Side-chain chemistry at a minibinder interface with a TLDc domain

A site built mostly from loops asks a binder to cover nonpolar surface while also satisfying exposed backbone groups and nearby charges. The TLDc domain-containing protein of Polysphondylium violaceum poses this problem, mixing glycine-rich stretches with aromatic, aliphatic and charged side chains. Every gain, loss or lack of change described here is a computational estimate, as is every structure, and none is a measurement.

The target sequence is: MSDKVSNTCKDMEFCKQDLLFLRKSIIIENSSFKIINDWIDDNKTIDFDLLYKAKDDFSGSLFHSACDDKGATITLIETTEGDVFGGYNSQSWNCDGDNKWYGDDKCFIFTLVNKHGIKPTKYSPRNKDYVRSIKSSGPLFGGGYDIGIGIRSYQSFPHTYHDTTGKGGSTLTPTKEFTIKTIEIYKCI

The starting binder, of 65 residues, is: MNLFDSVDMTPEDKEEAQRLFDEFMAKAARGEFKSGDPAFDLQTYLFERGLPIPLDAARRVLARQ

This is the structural model for those sequences.
Amino acid sequence: MSDKVSNTCKDMEFCKQDLLFLRKSIIIENSSFKIINDWIDDNKTIDFDLLYKAKDDFSGSLFHSACDDKGATITLIETTEGDVFGGYNSQSWNCDGDNKWYGDDKCFIFTLVNKHGIKPTKYSPRNKDYVRSIKSSGPLFGGGYDIGIGIRSYQSFPHTYHDTTGKGGSTLTPTKEFTIKTIEIYKCI
Amino acid sequence: MNLFDSVDMTPEDKEEAQRLFDEFMAKAARGEFKSGDPAFDLQTYLFERGLPIPLDAARRVLARQ
């Protein structure tokens, strides 16, 4: 941490208020960002800068305008049913490619809150269909789509990403289709 | 016959999927898709139009063609 905080009582009250406002996400607490940080690289402190946020009005074009060509990103999704999951794209999103799957074996998806009580778990890829960019859609993780954000958001985990916790297609959400309550996408620096 | 009868979707979605599939095949015949994998192209075509299906369902539908 490069910032220093003053030692006065006024500064302590201000820091308490700043901690309440320094919560980066309305989906997860800051401690969950440490878990994600360590999944990406436990030897580095990663800064997470918000690029895009939507509630019940997700837009593929706005997602691409905000997130394309920004390098590695984390996607955080909270459903209307309270499930929390997401994905890490180690490369940039884009919408001008050849519509092929891309990425690398550093990509992963994860669950943080689910209906099975599975503790925060990262799922690594078992094949090369890591991520895909489509002009009219949001983030696409996995060839299934393991997670697909669009007009009707959809998950068919596991396909590309390996199910190490054994709950199959109900791991991320109870049903194949889900409704986004909040989606947030962060640049990883 | 509806090629989507074995896919887990509502009857209304199956009817729309069949209509979109016919549209997709006409576009594919004109060379409008670039990915080199028709199953990914079909899945994408349907997903963009609000009809998500798994990739293996797209493969099965194409195999029944």

Residues numbered up to 65 below are the binder's, and those with higher numbers are the target's. Each variant is built on and compared with the baseline, the best design up to that point.

The first variant changes T to W at position 44, in the binder's second helix, where T44 hydrogen-bonds to the target's R132 and rests on I134. The edit is predicted to impair binding. W44 still meets I134 but loses the hydrogen bond, and the binder's D41 pairs with R132 instead. The bulky indole may fit this spot poorly.

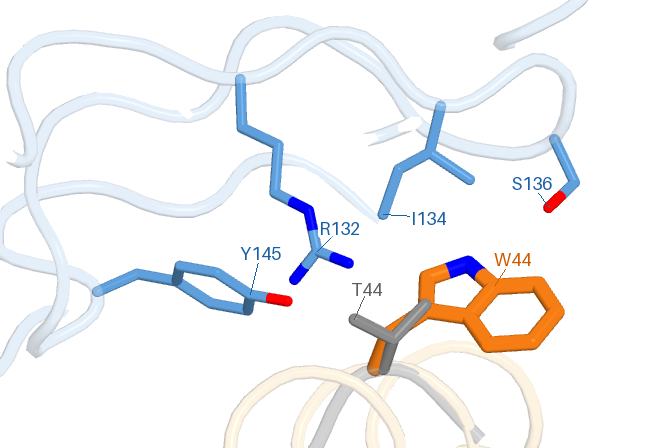
T to W at position 44 near the target's R132 and I134, with the old side chain gray, the new one orange and target residues blue. Dashes in these pictures mark polar contacts in a single prediction; the text goes by what most predictions agree on, which may be fewer bonds.

The next combines Q to H at position 43, F to Y at position 47 and L to R at position 55. In the second helix, Q43 touches the target's Y145 and G144 backbone, while F47 nestles among S137, L140, Y145, G148, I149 and G150. L55, in the third helix, meets G143 and G144. The modelled interaction gets much weaker. No reliable pose emerges, and the edits' effects cannot be separated.

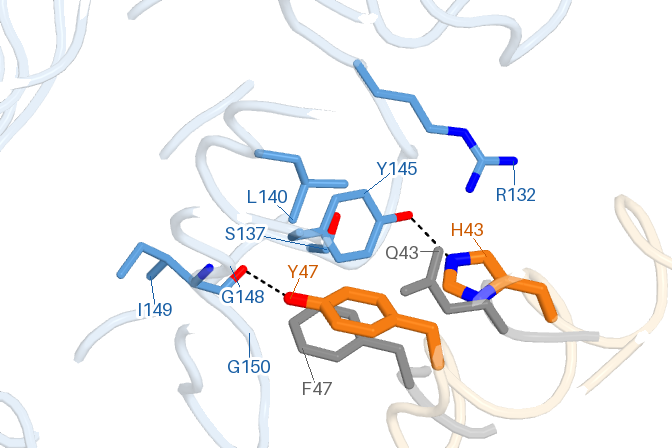
F to Y at position 47 and Q to H at position 43, with the target's R132, L140 and Y145.

F to Y at position 47 is then made alone, in that same pocket. A large predicted loss follows, again without a dependable pose. Only a hydroxyl has been added, which suggests that the pocket cannot comfortably bury it.

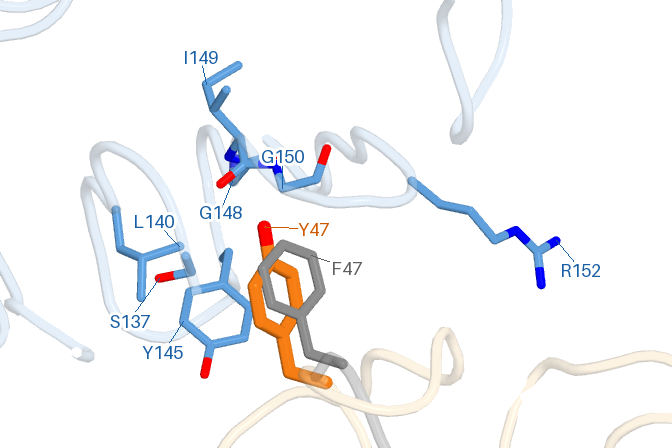
F to Y at position 47, with the target's L140, Y145 and I149.

In the loop after the second helix, P to M at position 52 replaces a proline lying against the target's R152 and Y154. This is predicted to strengthen binding. M52 keeps Y154 and reaches G144 and Y145, while the binder's F40 adds contact with N99 and K100. A longer, flexible nonpolar chain probably covers surface that proline cannot reach. The variant becomes the baseline.

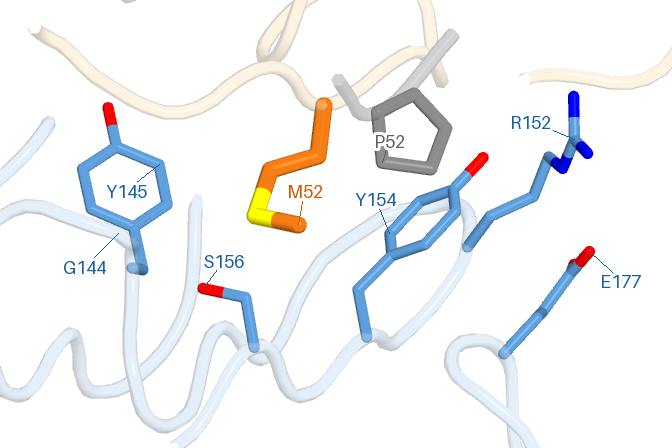
P to M at position 52, with the target's G144, Y145 and Y154.

Another variant joins Q to Y at position 43, T to E at position 44 and D to T at position 56. Q43 now bonds to the target's G143 backbone and touches Y145, T44 meets R132 and I134, and D56, in the third helix, grazes H159. By the model, it is far less likely to bind. With no settled pose, no single cause can be assigned.

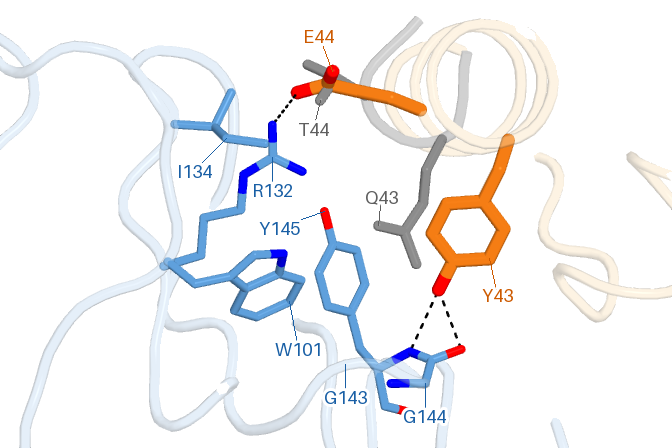
Q to Y at position 43 and T to E at position 44, with the target's R132, I134 and Y145.

F to L at position 47 puts an aliphatic chain where the ring spans the target's pocket. Binding is predicted to weaken sharply. L47 touches I134, S137 and L140 but loses Y145 and G148 through G150, so nonpolar character without the ring's flat reach seems insufficient.

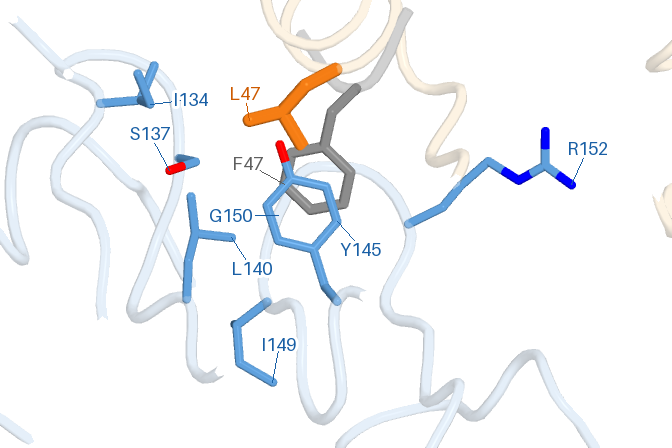
F to L at position 47, with the target's I134, S137, L140 and Y145.

In the first helix, D to E at position 13 lengthens an acid that forms a salt bridge with the target's R152. The result is a predicted loss. The bridge survives, so the cause is unclear, although the binder's F40 slips off N99 and no longer lies against R132.

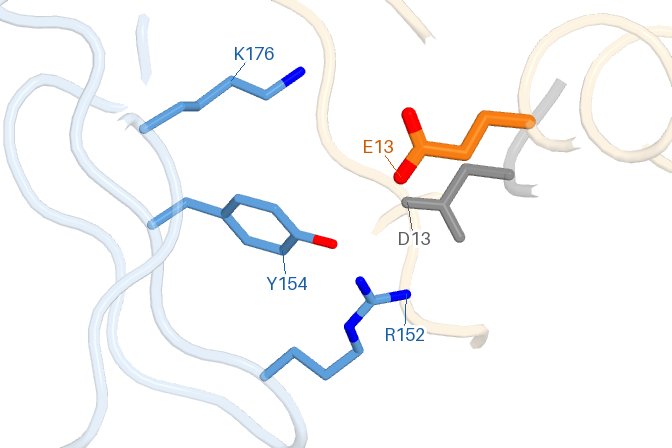
D to E at position 13, with the target's R152 and Y154.

E to D at position 48 shortens a second-helix acid that leans on the target's I134. It is predicted to impair binding severely. D48 hydrogen-bonds to S136 but leaves I134. The missing methylene may matter, though the contacts hardly explain so large an effect.

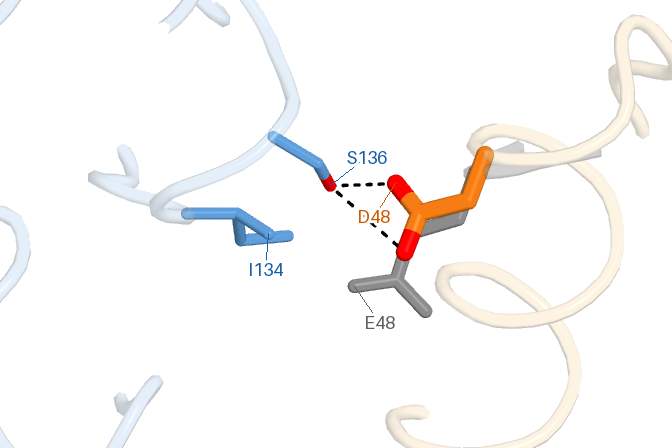
E to D at position 48, with the target's I134 and S136.

L to V at position 51 alters a loop residue that only brushes the target's R152 and Y154. The modelled interaction gets weaker. V51 just skims Y154, and such light contact suggests an indirect effect, perhaps on loop shape.

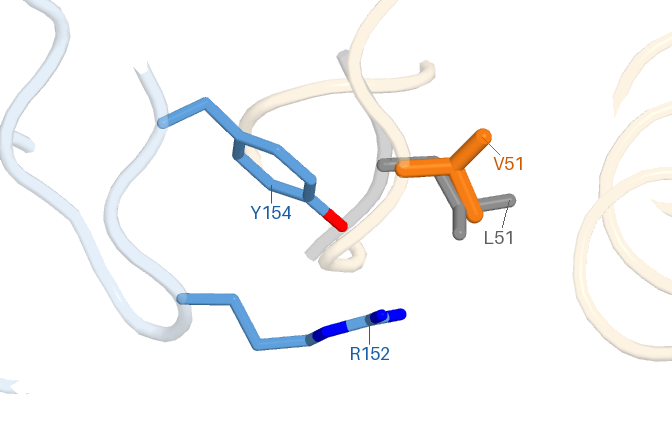
L to V at position 51, with the target's R152 and Y154.

D to R at position 13, T to S at position 44 and G to S at position 50 come together. D13 pairs with the target's R152, T44 meets R132 and I134, and the loop residue G50 bonds through its backbone to R152 and Y154. The predicted loss is large, and no pose is credible. Charge reversal or a side chain in place of glycine could each contribute, but neither is isolated.

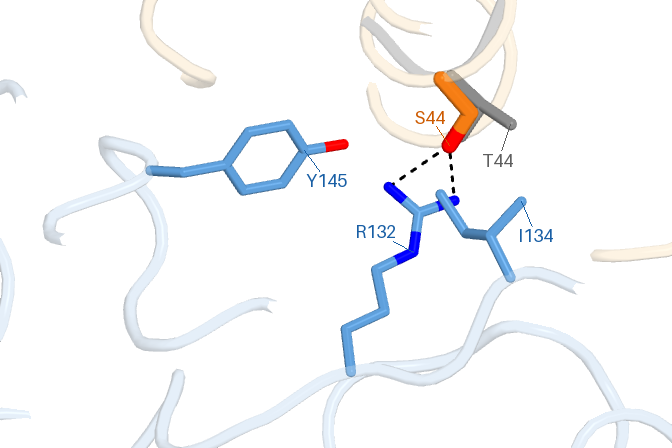
T to S at position 44, with the target's R132 and I134.

The next variant has F to H at position 40, F to Y at position 47 and M to N at position 52. F40, in the second helix, covers the target's N99, K100, W101 and R132, F47 fills its pocket, and M52 meets G144, Y145 and Y154. Binding is predicted to be much weaker. Yet H40 hydrogen-bonds to W101, Y47 to the backbone of G148 through G150, and N52 to G144 and S156. These bonds may not repay the cost of removing water from polar groups, and Y47 already gives a large predicted loss alone.

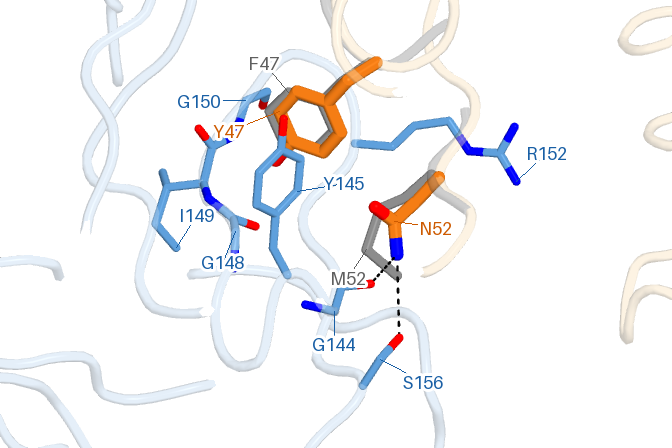
F to Y at position 47 and M to N at position 52, with the target's G144, G148, I149, G150 and S156.

A change of F to A at position 47 removes the ring from the target's pocket. The model makes this variant far less likely to bind. A47 scarcely reaches I134, S137 and Y145, and the binder shifts, consistent with the ring acting as an anchor.

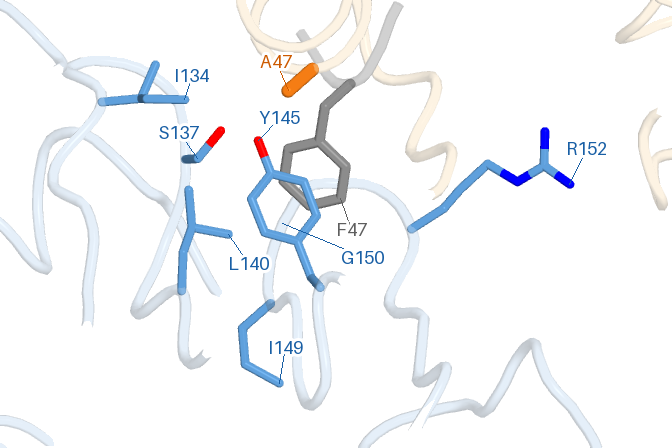
F to A at position 47, with the target's I134, S137 and Y145.

S to Q at position 35, E to H at position 48 and G to E at position 50 follow as a set. The loop residue S35 touches the target's N99, E48 touches I134, and G50 bonds to R152 and Y154. A large predicted loss results, with no trustworthy pose. Glutamate might crowd the close backbone approach at position 50, but the other edits could equally be responsible.

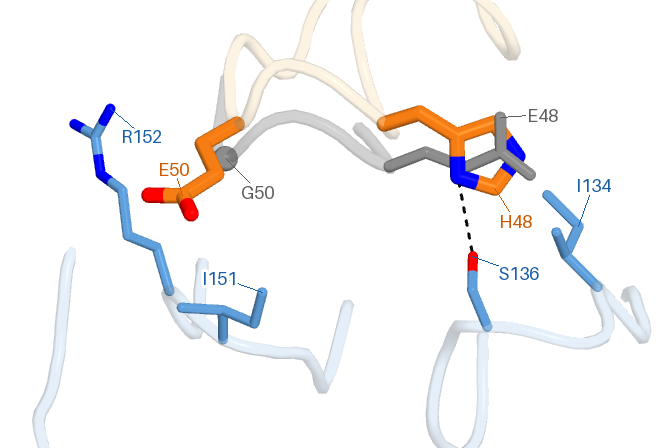
G to E at position 50 and E to H at position 48, with the target's I134, S136 and R152.

D to R at position 13 returns with F to Q at position 40 and M to D at position 52. They replace the salt bridge to the target's R152, the ring against W101 and the chain across Y145 and Y154. The set is predicted to weaken binding. R13 pairs with E177 but sits near the like-charged R152, Q40 bonds to the N99 backbone, and D52 pairs with K176. The new polar contacts apparently do not offset the repulsion and lost nonpolar cover.

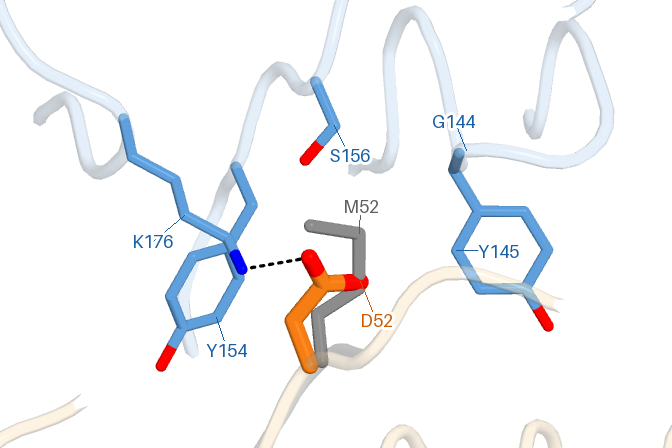
M to D at position 52, with the target's Y145, Y154 and K176.

F to I at position 47 offers the target's pocket a branched chain in place of its ring. The modelled interaction becomes far weaker, and the pose is uncertain. Like leucine, isoleucine presumably cannot fill the flat space.

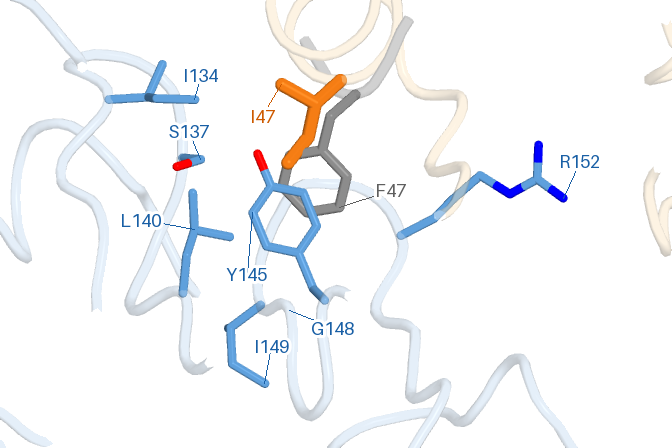
F to I at position 47, with the target's L140, Y145 and I149.

L to W at position 51 enlarges the residue that skims the target's R152 and Y154. This is predicted to impair binding greatly. W51 makes only glancing contact with Y154, and the binder's D13 loses its bridge to R152. As with valine, altered local packing is a plausible cause.

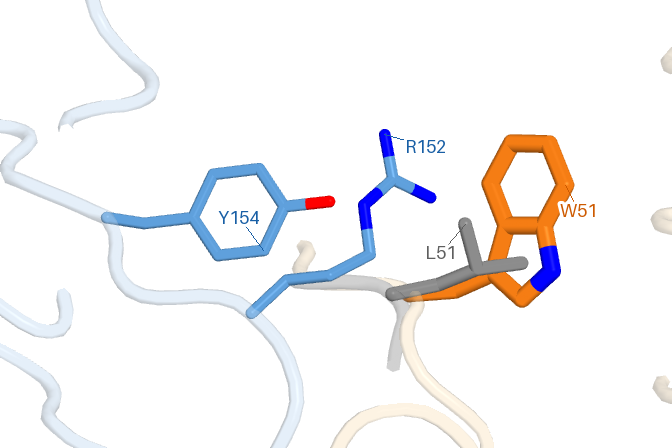
L to W at position 51, with the target's R152 and Y154.

F to M at position 40 replaces the ring lying on the target's N99, K100, W101 and R132. The outcome is a predicted gain. M40 touches only K100 and R132, so the contacts offer no clear explanation, though a flexible chain may settle more easily beside these long basic residues. This becomes the baseline.

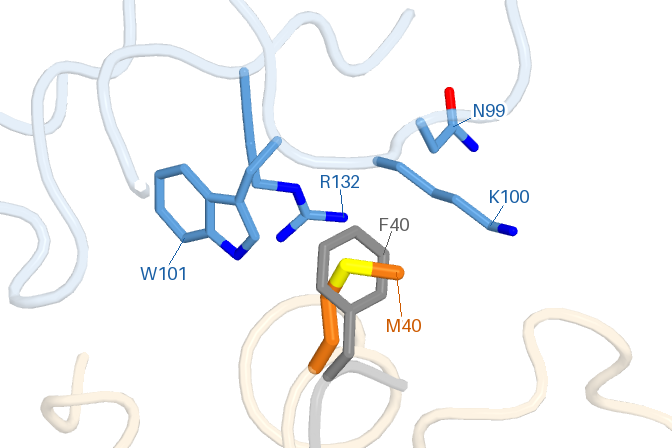
F to M at position 40, with the target's K100, W101 and R132.

M to Y at position 40, T to Y at position 44 and R to Q at position 49 all fall in the second helix. M40 meets the target's K100 and R132, T44 meets R132 and I134, and R49 has no lasting contact. Together they are predicted to improve binding. Y40 lies against K100 and W101 with its backbone bonded to R132, Y44 rests on I134, and Q49 remains unengaged. The binder's K34 and S35 also gain contact with D98. Broader coverage may help, but no edit can be credited alone. All three are kept.

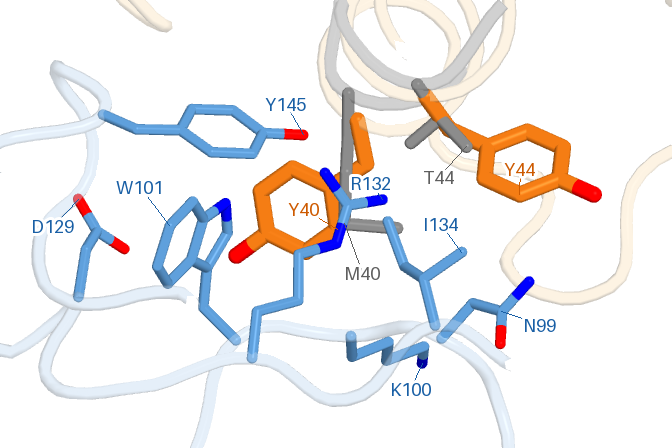
M to Y at position 40 and T to Y at position 44, with the target's K100, W101, R132 and I134.

This variant is the best overall, carrying Y40, Y44, Q49 and M52. It has a confidently modelled interface and is predicted to bind far better than the starting design.

Its sequence is: MNLFDSVDMTPEDKEEAQRLFDEFMAKAARGEFKSGDPAYDLQYYLFEQGLMIPLDAARRVLARQ

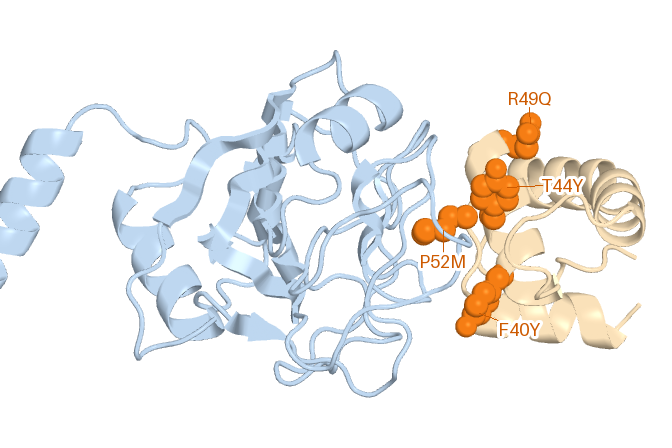
The final complex, with the target pale blue, the binder pale orange and side chains that differ from the start as orange spheres.

The predictions favor, above all, phenylalanine at binder position 47, in the pocket around the target's L140, Y145 and I149, where every replacement tried brings a large predicted loss. They also favor methionine at position 52, across Y145 and Y154, and methionine or tyrosine at position 40, beside K100. The tyrosines at 40 and 44 are supported only together with Q49, but they indicate that a side-chain hydrogen bond from position 44 to R132 is dispensable.

Around this core, the predictions favor keeping D13 opposite the target's R152, E48 beside I134 and S136, and L51 in the loop, since even conservative edits there give predicted losses. Q43 and G50 supply hydrogen bonds and seem worth retaining, although they are changed only in combinations. The model argues against tryptophan at positions 44 and 51, and against trading nonpolar cover for extra hydrogen bonds or salt bridges.